# A helical minibinder against a YchJ family protein from Brevibacterium

The surface that the minibinder covers on this Brevibacterium YchJ family protein combines a helical face, bearing an aromatic side chain and acidic groups, with neighbouring loops and an arginine-rich stretch of strand. The 68-residue binder lies across it with its second and third helices.

Target sequence: MTDSTARTPDKLASAQPAQDQTAQDQTASAPVPPASASQASAPCPCGGYPKGATYSQCCEPALTLTTWPPTAQQLMRSRYTAHVKGDEDHLFRTWHPKTRPARIDVGDGAEWIGLRVEAVSAGGVQDEEGVVEYRAAYREPDGSSGELHEVARFVRRARRWMYLGPAEVLG

Starting binder sequence: MLTYEEYEEAARRLAREPGMRRHFRVLAEMLEDEREEFESEEEFDAYLAETYRQMIEILRRRLERQRQ

All structures and outcomes described here come from computational prediction and assessment of the interface, with nothing measured experimentally. Each candidate is made from the running best, initially the starting design, and compared with it. Replacements always refer to the binder.

## The edges of the interface

The first candidate is Y47K, in helix 3, where the tyrosine rests against target P97. Predicted affinity decreases sharply, and no reliable binding arrangement emerges. A flexible, charged lysine is probably a poor substitute for a ring lying against proline, particularly on a target rich in arginine.

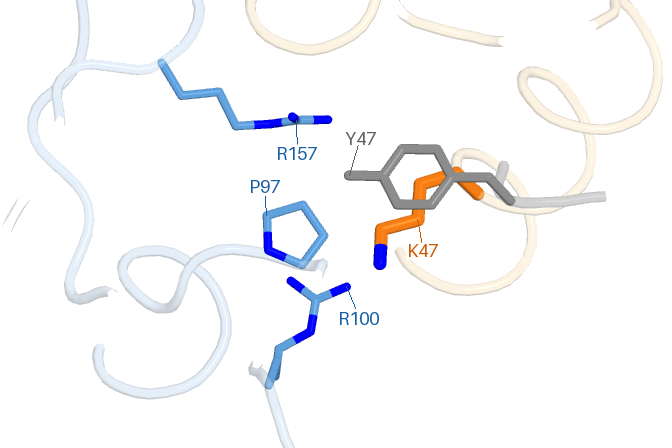
Y47K, overlaid on the earlier pose, near target P97, R100 and R157, with the old side chain gray, the new one orange and target residues blue. In every panel, a dashed line is a polar contact in that particular model; the text follows the consensus of the predictions, so the two can differ.

H23F/R61I alters a helix 2 histidine that contacts target T64 and L65, and a helix 3 arginine that forms a salt bridge with target E88. The result is a decrease in predicted affinity. The phenylalanine lies against target D89 and R93 instead, and the isoleucine only grazes target R103. Binder R65 now pairs with target E88, perhaps compensating in part for the lost charge.

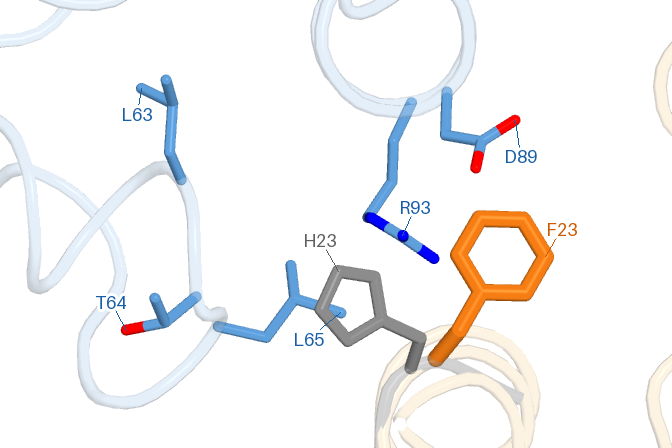
H23F among target L63, T64, L65, D89 and R93.

In F38Y/Y47M/I58R/R65L, binder Y47 starts against target P97 and binder I58 against target E88, D89 and F92, while the other two positions make only glancing contact. Predicted affinity decreases. The methionine still reaches target P97 and the new arginine forms salt bridges with target E88 and D89, but the binder shifts. Added charge pairs evidently need not improve the modelled interface as a whole.

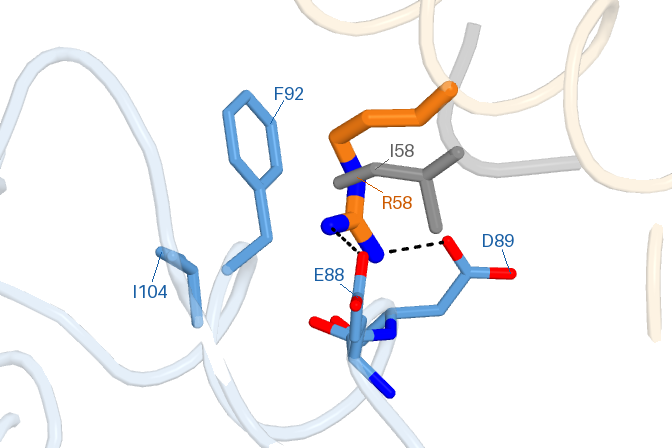
I58R beside target E88, D89, F92 and I104.

## The arginine-rich stretch and the helical face

M30A/E34V/E37L/Q54L replaces binder residues that touch target W68 and R160 (M30), R157 (E34 and E37), and F92 and the A102 backbone (Q54). A large decrease in predicted affinity follows, and the complex cannot be modelled with confidence. Removing two acids beside target R157, including its salt-bridge partner, is a plausible cause, though no single replacement can be blamed.

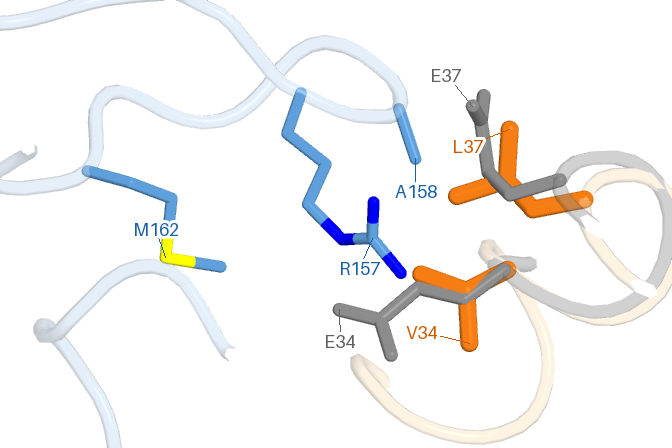
E37L and E34V, overlaid on the earlier pose, near target R157, A158 and M162.

R22M/V26I/Y47F/R61K changes binder R22 and V26 beside the target's L65 loop, Y47 against target P97, and R61, the partner of target E88. Predicted affinity decreases steeply, leaving the binder without a dependable placement. Three of these replacements are chemically conservative, so exact shape and reach may matter, but their effects cannot be separated.

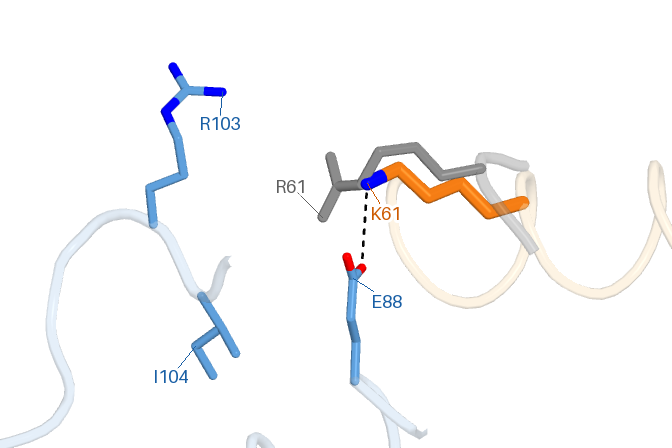
R61K near target E88, R103 and I104.

E29K/E34D/Q54H/L59T involves binder E29, which grazes target R160; E34, paired with target R157; Q54, against target F92 and A102; and L59, which has no consistent contact. Here predicted affinity decreases greatly, and no trustworthy complex is obtained. A shorter acid may fail to reach target R157, while the new lysine may be repelled by target R160.

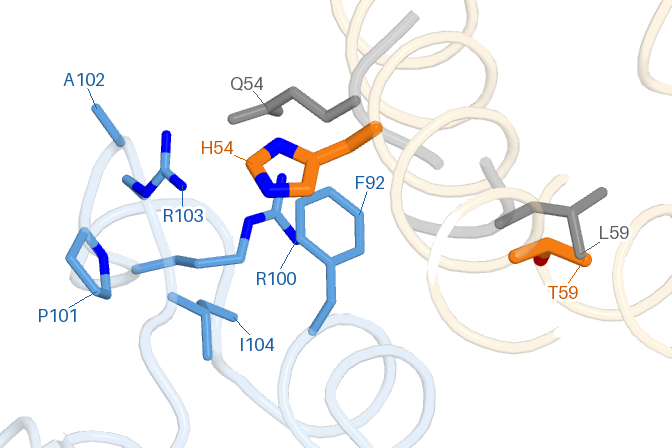
Q54H and L59T with target F92 and the stretch from R100 to I104.

E34V/I58A/R62K/R65A replaces the acid paired with target R157, the isoleucine against target E88, D89 and F92, and two arginines that skim the same target helix. For this candidate, predicted affinity decreases substantially and the binder's position is uncertain. Losing a salt bridge on one helix and nonpolar bulk on the other could loosen both together.

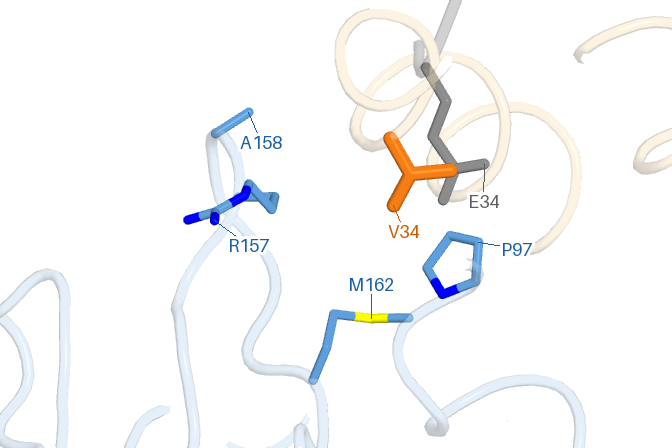
E34V near target P97, R157, A158 and M162.

## Around target F92 and R93

Q54A shortens the helix 3 glutamine that lies against target F92 and hydrogen-bonds to the backbone of target A102. Predicted affinity increases, and this candidate becomes the running best. Alanine keeps the contact with target F92, and binder H23 gains a backbone hydrogen bond to target R93. The glutamine's hydrogen bond is therefore dispensable in the model, and a small side chain may let the binder settle more comfortably.

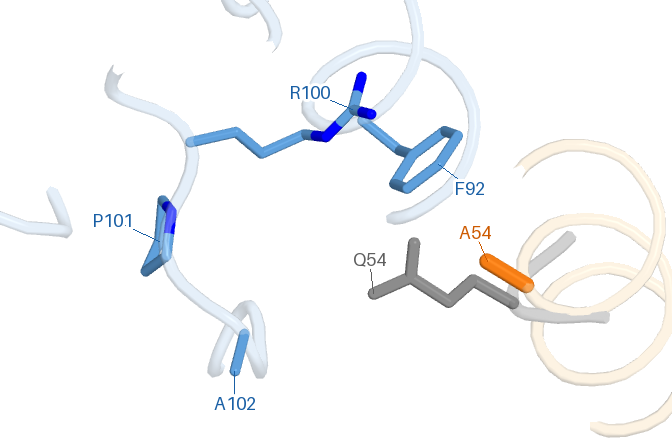
Q54A beside target F92, R100, P101 and A102.

L27E/M30Q acts on helix 2, where the leucine grazes target R93 and the methionine now contacts target W68, R93 and R160. The pair increases predicted affinity and is carried forward. The glutamate touches target L65 and forms a salt bridge with R93, despite the nearby negative charge of target D89. The glutamine stays against target W68 and R160, and binder R22 and E37 gain hydrogen bonds to the target backbone. Polar side chains may suit these arginine-flanked positions, although neither replacement is tested alone.

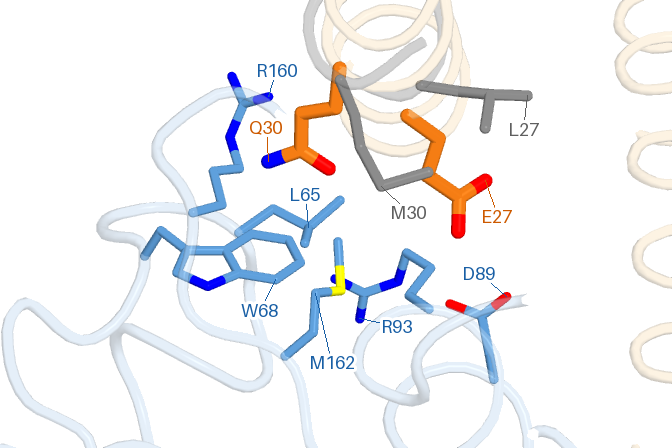
M30Q and L27E among target L65, W68, D89, R93, R160 and M162.

## Charge pairs on the two helices

R61Q replaces the helix 3 arginine that pairs with target E88. On its own, it decreases predicted affinity by a wide margin. The glutamine merely brushes target R103, and binder E27 and I58 also lose contacts. A neutral amide cannot reproduce the salt bridge, which seems to help position more than its immediate surroundings.

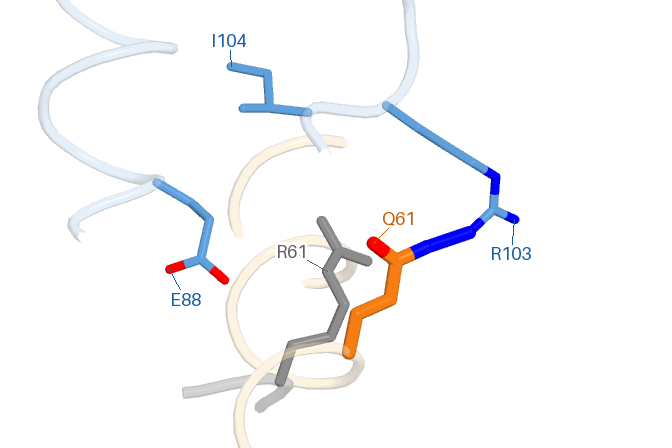
R61Q beside target E88, R103 and I104.

E36D removes one methylene from a helix 2 glutamate that, in the running best, forms a salt bridge with target R159. Predicted affinity decreases markedly. The aspartate makes no lasting contact with the target. Because the charge is unchanged, the likely explanation is reach: the shorter side chain cannot hold its carboxylate close enough to the arginine.

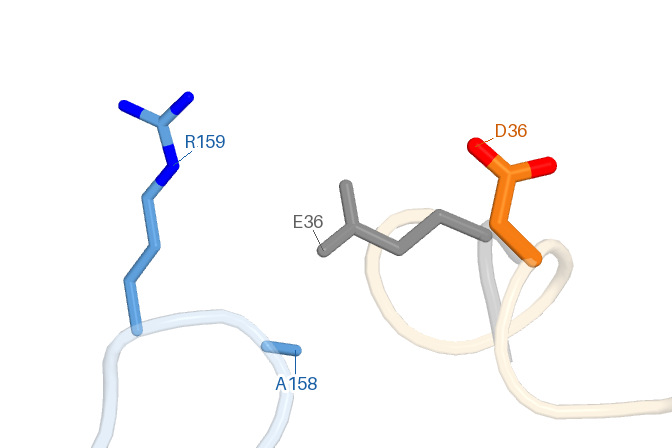
E36D near target A158 and R159.

E27L/D33H/E36M/A54R replaces the binder acids paired with target R93, R160 and R159, respectively, and the alanine against target F92. Together they decrease predicted affinity. All three acids' salt bridges disappear, and binder Q30 leaves target W68 and R160. The new arginine hydrogen-bonds to the backbone of target P101 and A102 but approaches the positive charge of target R100, and its gains apparently do not offset the losses.

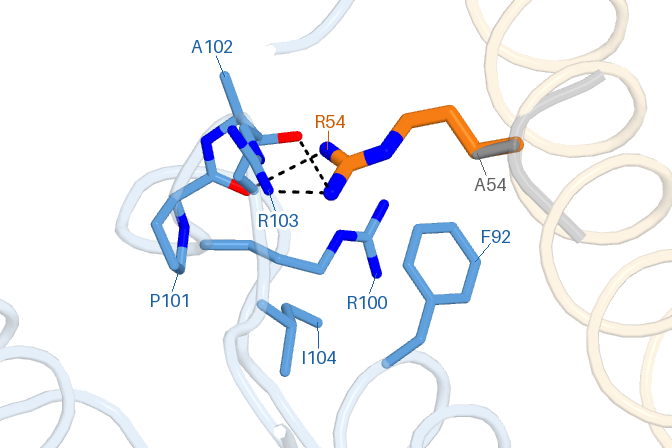
A54R with target F92 and the stretch from R100 to I104.

## The central contacts and the flanking loops

H23K/E27K/F38M/I58E changes binder H23, now hydrogen-bonded to target D89; E27, paired with target R93; F38, which grazes target R157; and I58, against the target helix. The decrease in predicted affinity is large, with no convincing model of the complex. Repulsion is a reasonable inference, since the running best's pose would put a lysine by target R93 and a glutamate by target E88 and D89.

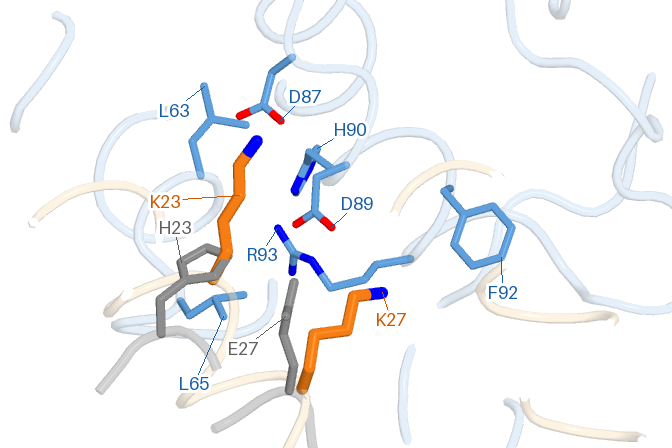
E27K and H23K, overlaid on the earlier pose, near target L65, D89, F92 and R93.

In R25A/E27L/M55Y/I58V, binder R25 has no regular contact to begin with, E27 pairs with target R93, M55 touches target F92, and I58 touches target E88, D89 and F92. Predicted affinity increases, giving a new running best. The tyrosine lies against target D89 and F92 and hydrogen-bonds to D89 and R93. Valine preserves the isoleucine's contacts, and the restored leucine rests against target R93. A ring with a hydroxyl seems well matched to this mixed aromatic and charged site, though the gain belongs to the whole set.

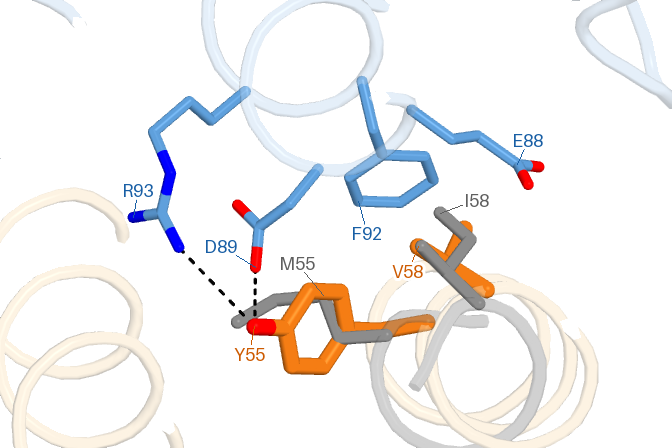
I58V and M55Y against target E88, D89, F92 and R93.

R22Q/E34Q/E36R/E37P alters binder R22, hydrogen-bonded to the backbone of target T64 and L65, and three glutamates that engage target R157, A158 and R159. Predicted affinity decreases severely. Binder Q22 retains the bond to target T64, but Q34 makes only slight contact, and R36 and P37 make none that persists. The lost charge complementarity probably matters, and proline may also disturb the end of the helix.

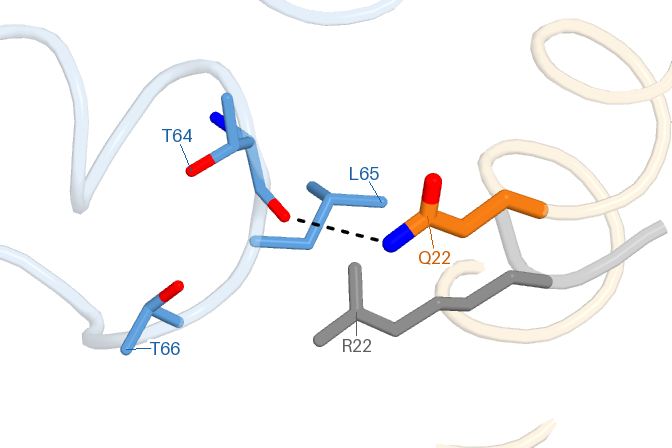
R22Q beside target T64, L65 and T66.

V26I enlarges the helix 2 valine that sits against target L65, and predicted affinity decreases. Isoleucine touches the same leucine, but binder R22 loses its hydrogen bond to that residue's backbone and binder H23 loses contact with target T64. The extra carbon may hold the helix a little away from the loop.

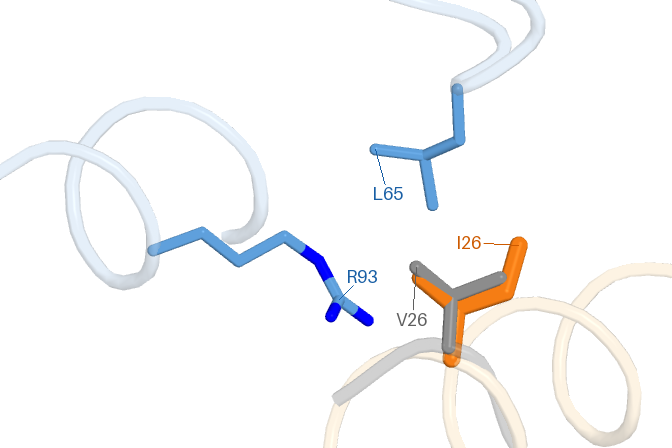
V26I near target L65 and R93.

Q30E/Y55D replaces the glutamine that contacts target W68, R160 and the R93 backbone, and the tyrosine that engages target D89, F92 and R93. This brings a steep decrease in predicted affinity, and the binding mode is unresolved. Glutamate lacks the amide's hydrogen-bond donor, while aspartate removes the ring and would put negative charge near target D89; either could contribute.

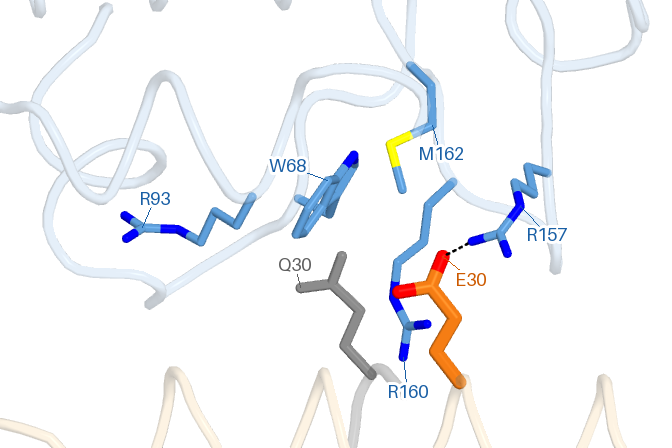
Q30E among target W68, R93, R157, R160 and M162.

T51W/A54M enlarges two helix 3 residues that lie against target F92. Predicted affinity decreases. Both new side chains still touch that ring, but binder H23 exchanges its contacts with target L63, T64 and R93 for a hydrogen bond to target D89. Added bulk on one helix may thus displace the other.

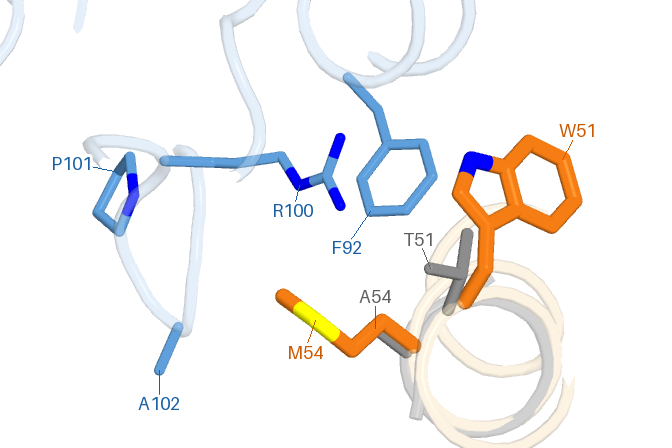
A54M and T51W near target F92, R100, P101 and A102.

## The interface as a whole

The best design overall is the one produced by R25A/E27L/M55Y/I58V. It differs from the start by R25A/M30Q/Q54A/M55Y/I58V, with position 27 back at leucine. Its predicted affinity is far higher than that of the starting design, and its interface is modelled with confidence.

Final binder sequence: MLTYEEYEEAARRLAREPGMRRHFAVLAEQLEDEREEFESEEEFDAYLAETYRAYIEVLRRRLERQRQ

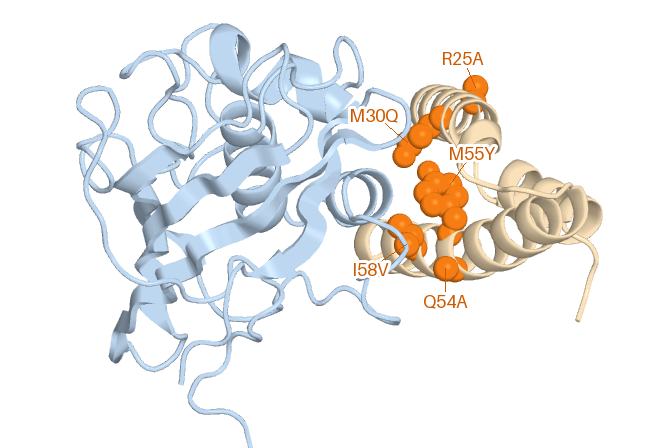
The final complex, with the target pale blue, the binder pale orange and side chains that differ from the start as orange spheres.

On binder helix 2, the predictions favor acids at 33, 34, 36 and 37, facing the target's R157 to R160 stretch, with the full length of glutamate needed at 36. Binder R22 and H23 hydrogen-bond to the backbone of the target's L63 to L65 segment, and valine suits position 26 better than isoleucine. Glutamine fits at 30, against target W68 and R160, while position 27 accommodates leucine or glutamate beside target R93.

On helix 3, they favor tyrosine at 47 against target P97 and arginine at 61 opposite target E88. Around target F92, the preferred combination is compact side chains at 51, 54 and 58 with a tyrosine at 55 that also bonds to target D89 and R93, although only the alanine at 54 is supported by a single replacement. The predictions argue against lysine at 47, shortening or neutralizing the key salt-bridge partners, placing like charges opposite target D89 or the target's arginines, and adding bulk at 26 or at 51 and 54 together.